# Designing a minibinder against the peptidase HycI

HycI is a peptidase involved in hydrogenase maturation, and the target here was an archaeal version, possibly a single domain of it.

Target sequence: MKILMGIGNELRGDDAIGIYVAKNFKKKGWHVIQAGQVPEDFTSEIKKLRPELLVLVDAALMGLEPGEIRIVPVEKIPTVAFSTHGMPLSFFIHYVEDFVEKVVLIGIQPEQMEFGMKISPRVMKSAQWLLSILSEERWEEINTL

Its binding site consisted of helical surfaces and an adjoining loop. The binder was a 63-residue miniprotein with two helices.

Starting binder sequence: MSKENLTPAQRRRFERDRRRLLRIAKRELRLQDRLVERGEITPERRARSEAVMRALVERLALQ

Backbone model:
Amino acid sequence: MKILMGIGNELRGDDAIGIYVAKNFKKKGWHVIQAGQVPEDFTSEIKKLRPELLVLVDAALMGLEPGEIRIVPVEKIPTVAFSTHGMPLSFFIHYVEDFVEKVVLIGIQPEQMEFGMKISPRVMKSAQWLLSILSEERWEEINTL
Amino acid sequence: MSKENLTPAQRRRFERDRRRLLRIAKRELRLQDRLVERGEITPERRARSEAVMRALVERLALQ
Repeated sequence: MKILMGIGNELRGDDAIGIYVAKNFKKKGWHVIQAGQVPEDFTSEIKKLRPELLVLVDAALMGLEPGEIRIVPVEKIPTVAFSTHGMPLSFFIHYVEDFVEKVVLIGIQPEQMEFGMKISPRVMKSAQWLLSILSEERWEEINTL
Repeated sequence: MSKENLTPAQRRRFERDRRRLLRIAKRELRLQDRLVERGEITPERRARSEAVMRALVERLALQ
């Protein structure tokens, strides 16, 4: 079985995009977690399920154009700002790798993340594209950072 | 689960898991030290990572 985990803050514009993806994803054999900004609160659930694949989706400041999507290699995670509250996603990934066969982190470059703003059109369009990619498991179409 | 209520077997498991998690945290911090040297992250971000990881190691070892 597989897990999709959305990370983000729904009150801060494009910082909501990982949660949006999680809310709109449905596929047989997948379990969906809306983690907010605290994926570390869900480690017990991941440990119990022992998924073959864990996919994380979050807004990521990667120095790219808004809406750009990348798989973020674990070694590059510390150079990128994500939605978590200071917890390094690389530490989280290294921990869950003991009971998850494969972990993939997908970053979406935000346009704006101000409090009270909605998800921007470019980032929304990219998330909708990503939803189709995830549903069809077309991993080769996502560039690596 | 509280550390005060562990059986001897549970305590041995906790200590093993804690050591493993500390090794993972140490590798992460060594990577971040190199990134600070290269100017890719700030010393403040590295210090925050350490503080958060110290707290998480204890919590995750009890799972």

On the target, the site included the loop from His85 to Pro88, the aromatic residues Phe91, His94 and Tyr95, and charged residues such as Glu40, Lys47 and Asp98.

All structures and outcomes described here were predicted by computation, and none was measured in the laboratory. Each variant was made by editing the best binder so far, called the baseline, and was ranked against it.

## R45E + L60I

The first edits replaced Arg45 and Leu60 in the binder's second helix. Neither had assignable contacts, because the starting design could not be placed reliably on the target.

The variant ranked far higher and became the baseline. Ile60 rested against target Tyr95, while Glu45 made no lasting contact. The branched isoleucine may have fitted the aromatic surface better, or the charge reversal may have helped indirectly, but the two effects were not separated.

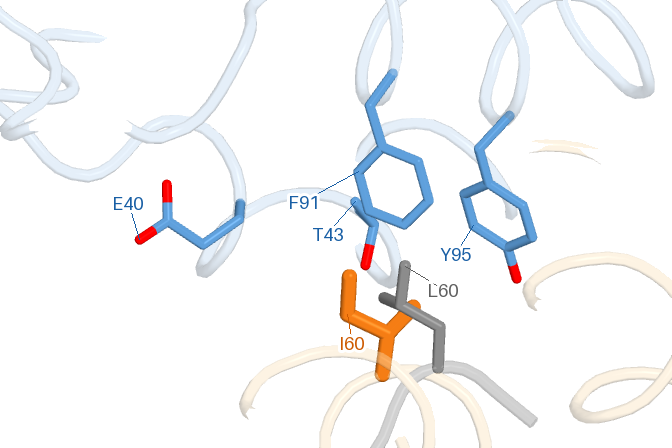
L60I beside target Glu40, Thr43, Phe91 and Tyr95, with the old side chain in gray, the new one in orange and target residues in blue. These views use one predicted model apiece and draw its polar contacts as dashes; only those that persist from model to model count as bonds in the text.

## I24A + E28R

In the first helix, binder Ile24 lay against target Phe91, His94 and Tyr95, and binder Glu28 hydrogen-bonded to target Ser90.

With both replaced, the design ranked far lower and had no dependable placement. One plausible cause was the exchange of a hydrogen-bond acceptor for a long, positive donor at position 28, although this pair alone could not assign blame.

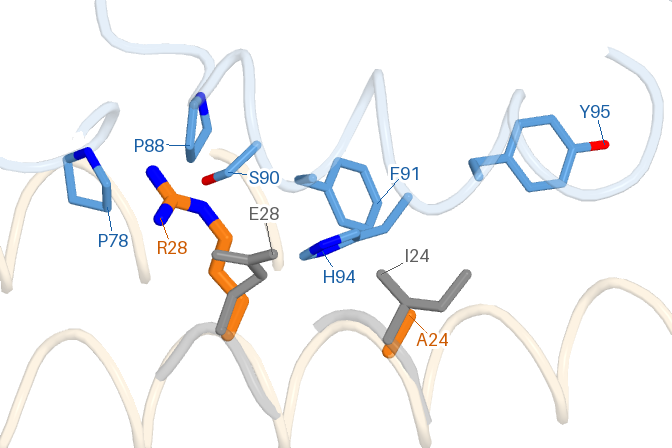
E28R and I24A laid onto the earlier design's pose, near target Ser90, Phe91, His94 and Tyr95.

## D17E + V52E

Binder Asp17 formed a salt bridge with target Lys47, and binder Val52 sat against the target loop at Gly86 and Met87. Both became glutamate.

This variant ranked lower. Glu17 kept the bridge and added a hydrogen bond to target Tyr95, while Glu52 touched target Gly86 and Pro88 but left Met87. Binder Arg20 also came close to the like-charged target Lys47. That repulsion, or the cost of putting a carboxylate against a largely nonpolar loop, may have outweighed the added contacts.

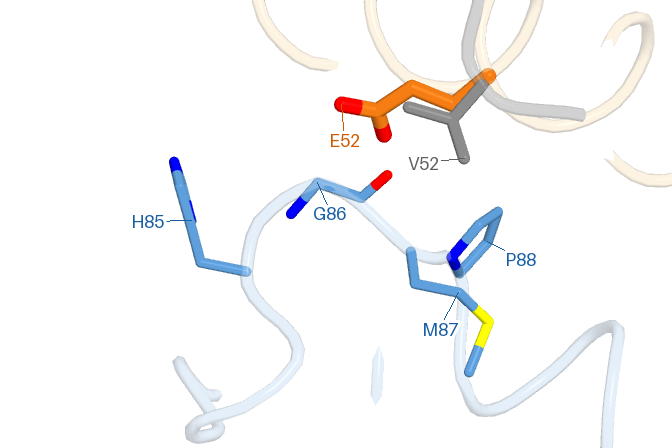
V52E at the target loop of His85, Gly86, Met87 and Pro88.

## Q32S + L56F

These edits shortened Gln32, which touched target Pro78, and enlarged Leu56, which touched target Glu40 and Met87.

The pair ranked far lower. Phe56 additionally reached target Thr43, Phe91 and Tyr95, but Ser32 had no steady partner. Binder Ile24, Leu35 and Gln63 also lost contacts, suggesting that the bulky ring, the shortened side chain or both had disturbed how the helices sat.

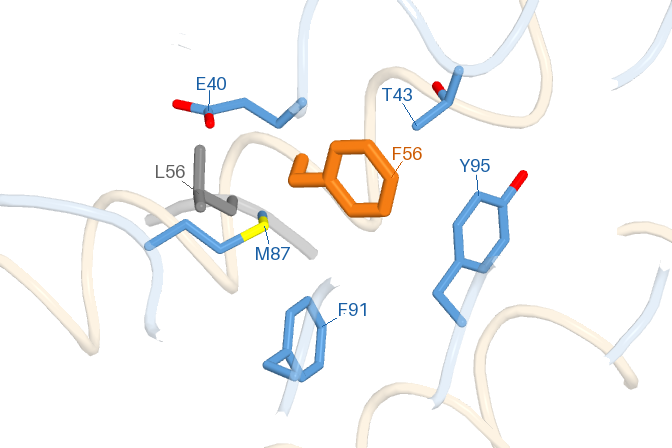
L56F among target Glu40, Thr43, Met87, Phe91 and Tyr95.

## L21W + L56M

Two binder leucines changed next: Leu21, which met target Phe91 and Tyr95, and Leu56, which met target Glu40 and Met87.

The result ranked far lower, and no reliable complex emerged. Tryptophan may have been too large to sit beside the target's rings, though the more flexible methionine could also have contributed.

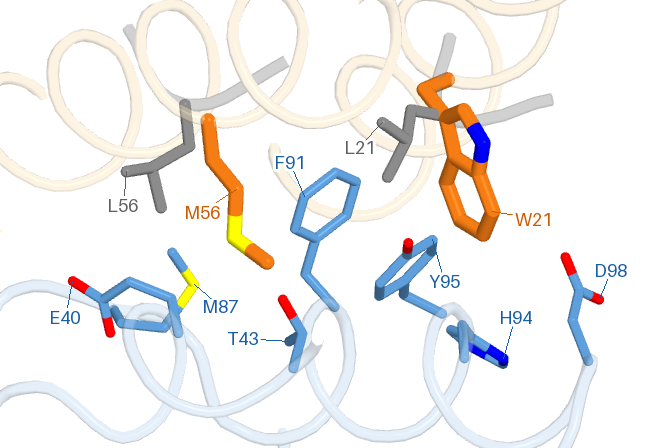
L56M and L21W with target residues including Glu40, Met87, Phe91 and Tyr95.

## A9R + A25L

Two alanines in the binder's first helix were enlarged. Ala9 had no regular contact with the target, whereas Ala25 lay against target Phe91.

This variant ranked higher, and both edits were carried forward. Arg9 still had no steady partner, and Leu25 only grazed Phe91, so the contacts did not explain the gain.

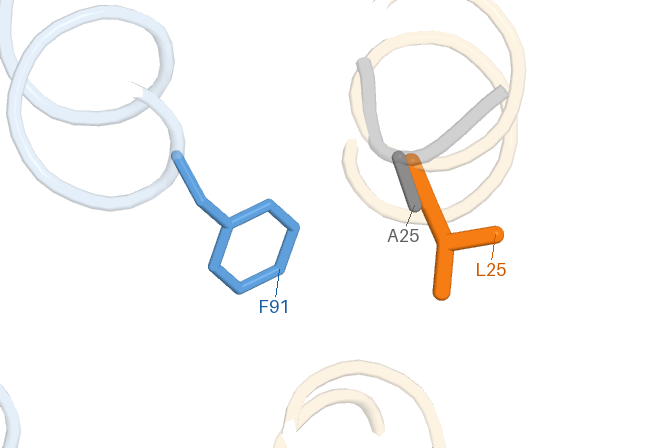
A25L next to target Phe91.

## D17E + M53L

On the new baseline, Asp17, the partner of target Lys47, was lengthened. Binder Met53, which bridged target Pro88 and Phe91, became leucine.

The combination ranked far lower. Leu53 retained only Phe91, and Glu17 again bonded to target Lys47 and Tyr95. Binder Arg13 approached that same lysine, and binder Ile60 lost target Glu40 and Thr43. Leucine's shorter reach or glutamate's extra length may have shifted the interface.

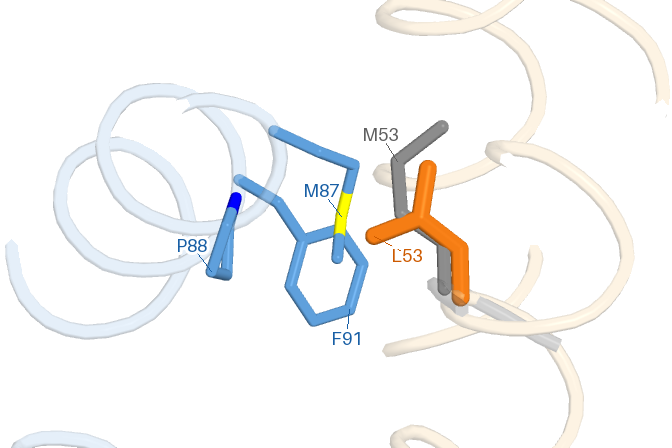
M53L near target Met87, Pro88 and Phe91.

## I24M + E40D

Methionine replaced Ile24 against target Phe91, His94 and Tyr95. The binder's own Glu40, a loop residue that brushed target Thr79, became aspartate.

Ranking far lower, this design had no well-defined binding position. The longer methionine might have crowded the aromatic cluster, but a change in the binder's loop could not be excluded.

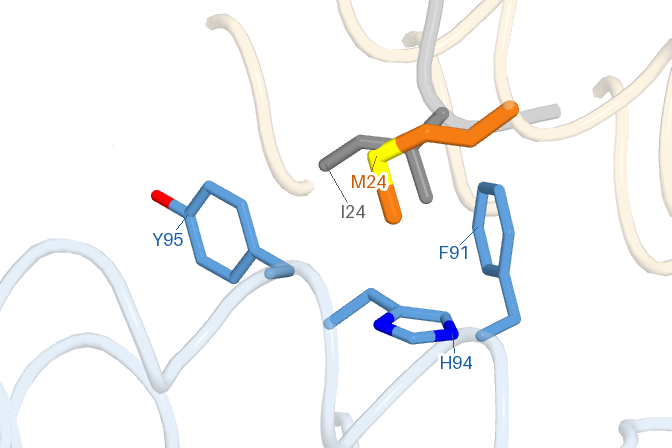
I24M facing target Phe91, His94 and Tyr95.

## Q32E

In this baseline, binder Gln32 made only glancing contact with target Pro88. Glutamate preserved its shape while adding a negative charge.

That single edit ranked far lower and left the placement of the binder uncertain. A carboxylate is costlier than an amide to remove from water, and the nearby proline probably offered nothing to compensate.

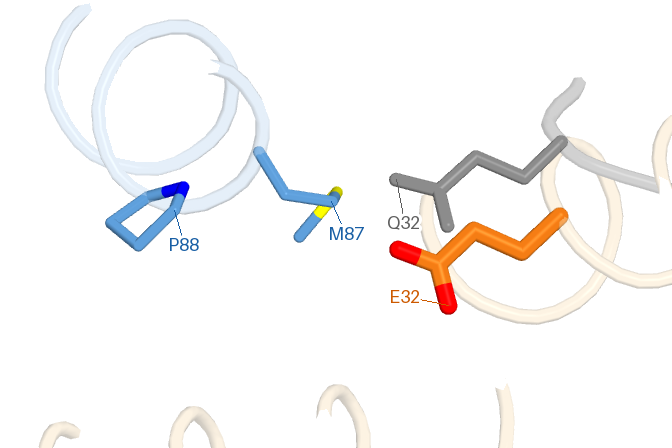
Q32E beside target Met87 and Pro88.

## D17E + S49D

Here the lengthening of Asp17, which paired with target Lys47, came with an aspartate in place of Ser49, which skimmed target Gly86 and Pro88.

The variant ranked far lower, with no trustworthy arrangement to inspect. A new charge beside the target loop may have been unfavorable, as may the altered reach at position 17.

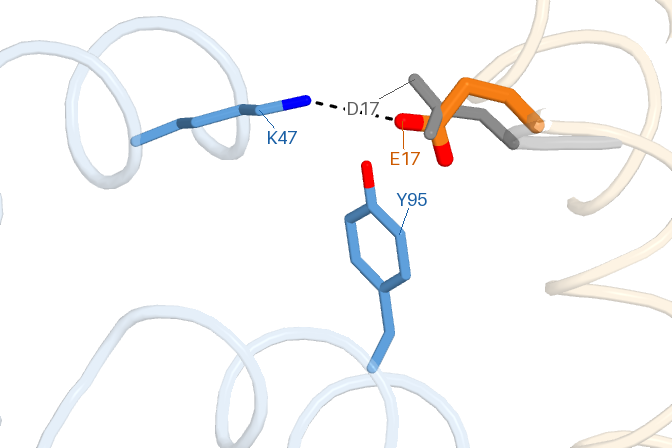
D17E with target Lys47 and Tyr95.

## E28F

Binder Glu28, which touched and hydrogen-bonded to target Ser90, was exchanged for phenylalanine.

The design ranked far below the baseline and could not be docked with confidence. Phenylalanine cannot reproduce that hydrogen bond, so the position probably needed a polar group despite the target's aromatic rings nearby.

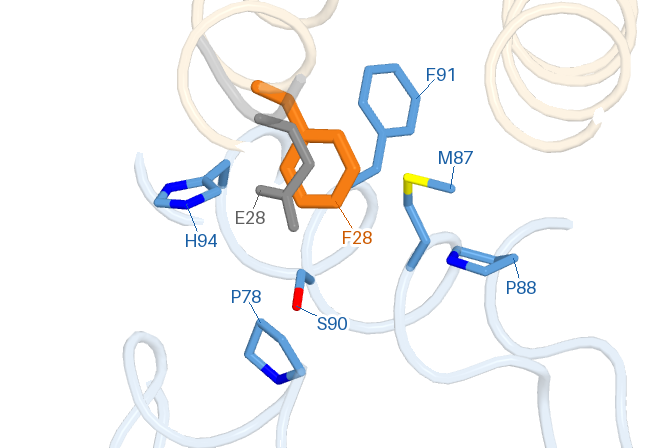
E28F among target Pro78, Pro88, Ser90, Phe91 and His94.

## D17S + E28Q

These edits neutralized two binder acids while keeping them polar: Asp17, paired with target Lys47, and Glu28, bonded to target Ser90.

Together they ranked far lower and gave no convincing complex. Serine cannot make a salt bridge, and glutamine is a weaker hydrogen-bond acceptor than glutamate. At least one of the charges therefore seemed to matter.

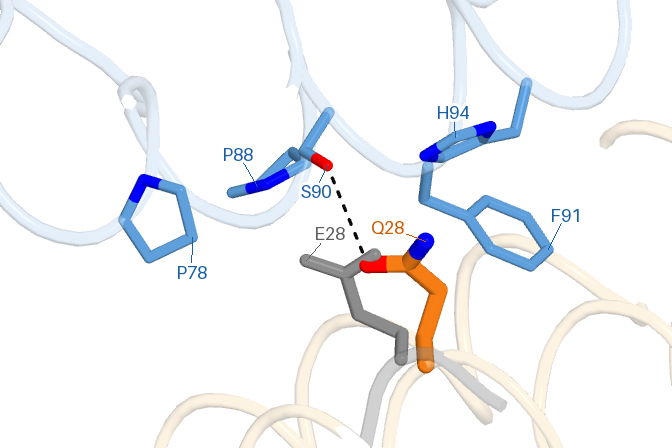
E28Q near target Ser90, Phe91 and His94.

## D17E

This time Asp17, the salt-bridge partner of target Lys47, was lengthened with no accompanying edit.

On its own, D17E ranked far lower. Glu17 held the bridge and gained a hydrogen bond to target Tyr95, but binder Arg13 moved near target Lys47. On the other helix and its tail, Ile60 lost target Glu40 and Thr43, and Gln63 lost its hydrogen bond to the backbone of target Glu40. One extra methylene apparently displaced the binder, showing how a local gain can cost contacts elsewhere.

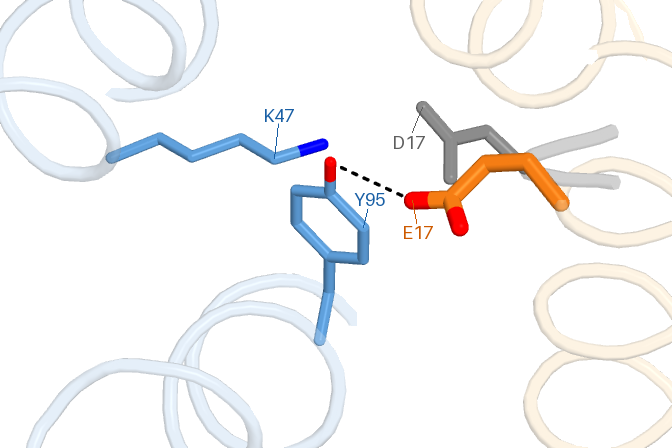
D17E alongside target Lys47 and Tyr95.

## R20E + L56I

Binder Arg20 formed a salt bridge with target Asp98, leaned on Tyr95 and hydrogen-bonded to the target backbone at His94 and Tyr95. Its charge was reversed, while Leu56, against target Glu40 and Met87, became isoleucine.

A far lower rank followed. Glu20 now faced the like charge of Asp98, and Ile56 traded target Met87 for Phe91. Repulsion was a likely contributor, and a new salt bridge from binder Arg59 to target Glu40 did not rescue the design.

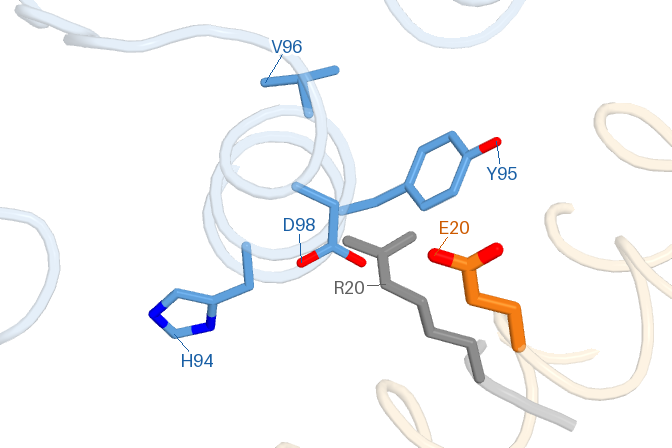
R20E opposite target His94, Tyr95, Val96 and Asp98.

## D17S + M53H

Serine replaced Asp17 opposite target Lys47, and histidine replaced Met53 against target Pro88 and Phe91.

This pair ranked far lower, without a settled binding position. Losing the salt bridge or setting a polar ring on a nonpolar patch could each have been responsible.

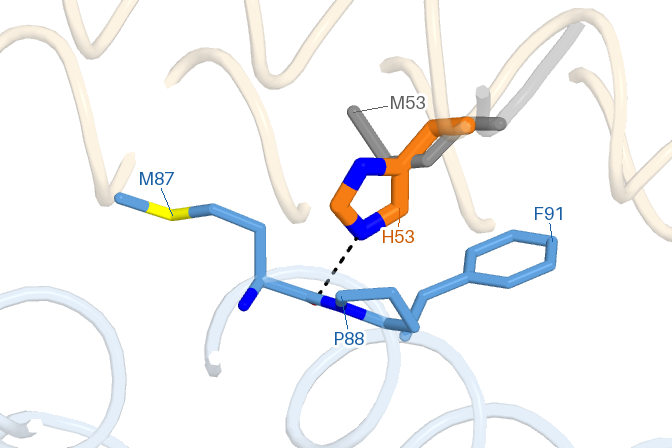
M53H beside target Met87, Pro88 and Phe91.

## F14Y + V52I

Binder Phe14, which had no persistent target contact, gained a hydroxyl. Binder Val52, against target Gly86 and Met87, gained a carbon.

The variant ranked lower. Tyr14 remained unengaged and Ile52 kept the same partners, but binder Ile60 lost target Thr43. Binder Gln63 gave up contacts with target Asp41 and Thr43 while gaining a hydrogen bond to Ser44. Added bulk at position 52 may have nudged the second helix, though that edit was not isolated.

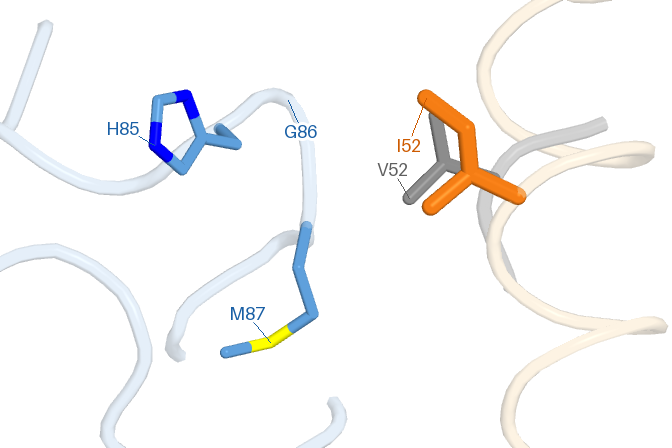
V52I against target His85, Gly86 and Met87.

## I24A

Binder Ile24, still lying against target Phe91, His94 and Tyr95, was trimmed to alanine as a single edit.

It ranked higher and became the baseline. Ala24 kept the same aromatic partners. Binder Arg23 and Arg27 gained salt bridges to target Asp98 and Glu97 respectively, and binder Glu28 settled against target His94, although binder Leu21 lost target Phe91. The smaller side chain probably let the helix approach more closely. This also pointed to E28R as the problem in I24A + E28R, with the caveat that the baseline had since changed.

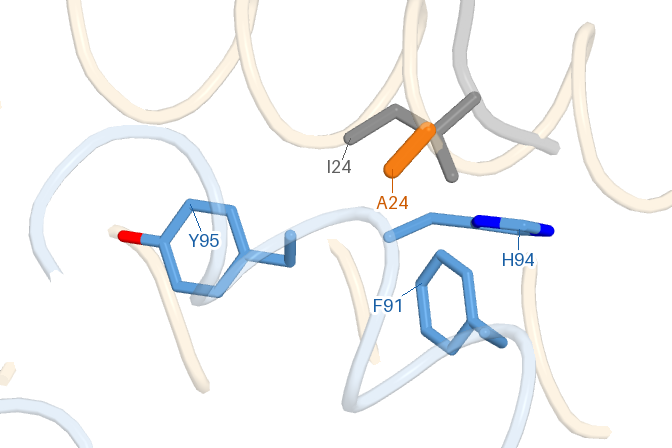
I24A facing target Phe91, His94 and Tyr95.

## R59L + I60L

Leucine replaced both Arg59, which formed a salt bridge with target Asp41, and Ile60, which fitted against target Glu40, Thr43 and Tyr95.

The design ranked far lower. Leu59 had no stable contact, and Leu60 only brushed target Glu40, Thr43 and Met87. Binder Glu28 also lost target His94, and binder Gln32 lost target Pro78. The missing bridge, the altered branching or both may have loosened the fit.

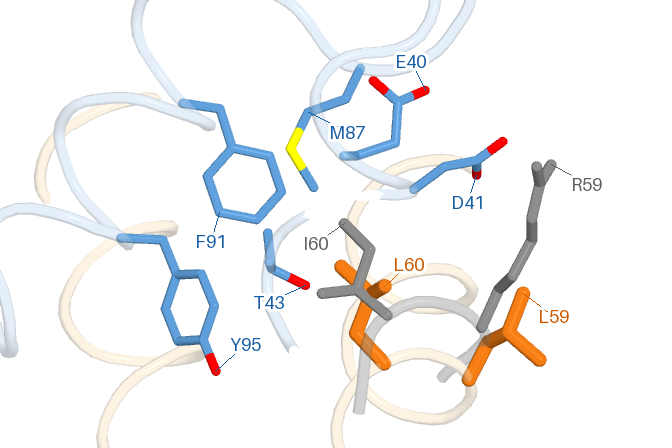
I60L and R59L near target Glu40, Asp41, Thr43 and Tyr95.

## The final design: A9R + I24A + A25L + R45E + L60I

The best design was the baseline established by the single I24A edit. It ranked far higher than the start, and its interface was predicted with confidence.

Final binder sequence: MSKENLTPRQRRRFERDRRRLLRALKRELRLQDRLVERGEITPEERARSEAVMRALVERIALQ

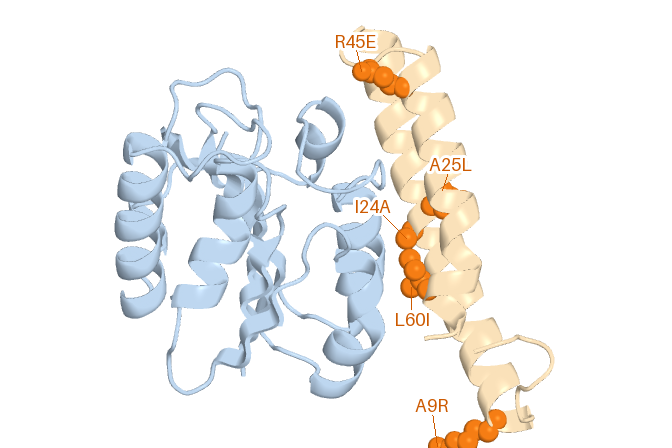
The final complex, with the target in pale blue, the binder in pale orange and side chains that differ from the start as orange spheres.

## What the target wanted from a binder

The predictions favored a closely fitted nonpolar center. Binder Leu21 and a small Ala24 covered the target's aromatic cluster of Phe91, His94 and Tyr95. Binder Val52, Met53 and Leu56 followed the target loop from Gly86 to Pro88, and the branched Ile60 met target Glu40, Thr43 and Tyr95. At one edge, binder Leu31, Leu35, Ile41 and a neutral Gln32 covered target Pro78 and Thr79.

Around that center, the predictions favored polar groups of matching charge and length: a short acid at binder position 17 for target Lys47, and glutamate at 28 for target Ser90 and His94. Binder arginines at 20, 23, 27 and 59 answered target Asp98, Glu97 and Asp41, while binder Gln63 hydrogen-bonded to the target backbone.

The clearest edits to avoid, each tried alone, were glutamate at binder position 17 or 32 and phenylalanine at 28. Paired edits also argued, less directly, against extra bulk at 21, 52 or 56, methionine at 24, acids at 20, 49 or 52, and replacement of Met53, Arg59 or Ile60. A new local contact was not enough to earn a higher rank, and the predictions favored keeping both helices seated together.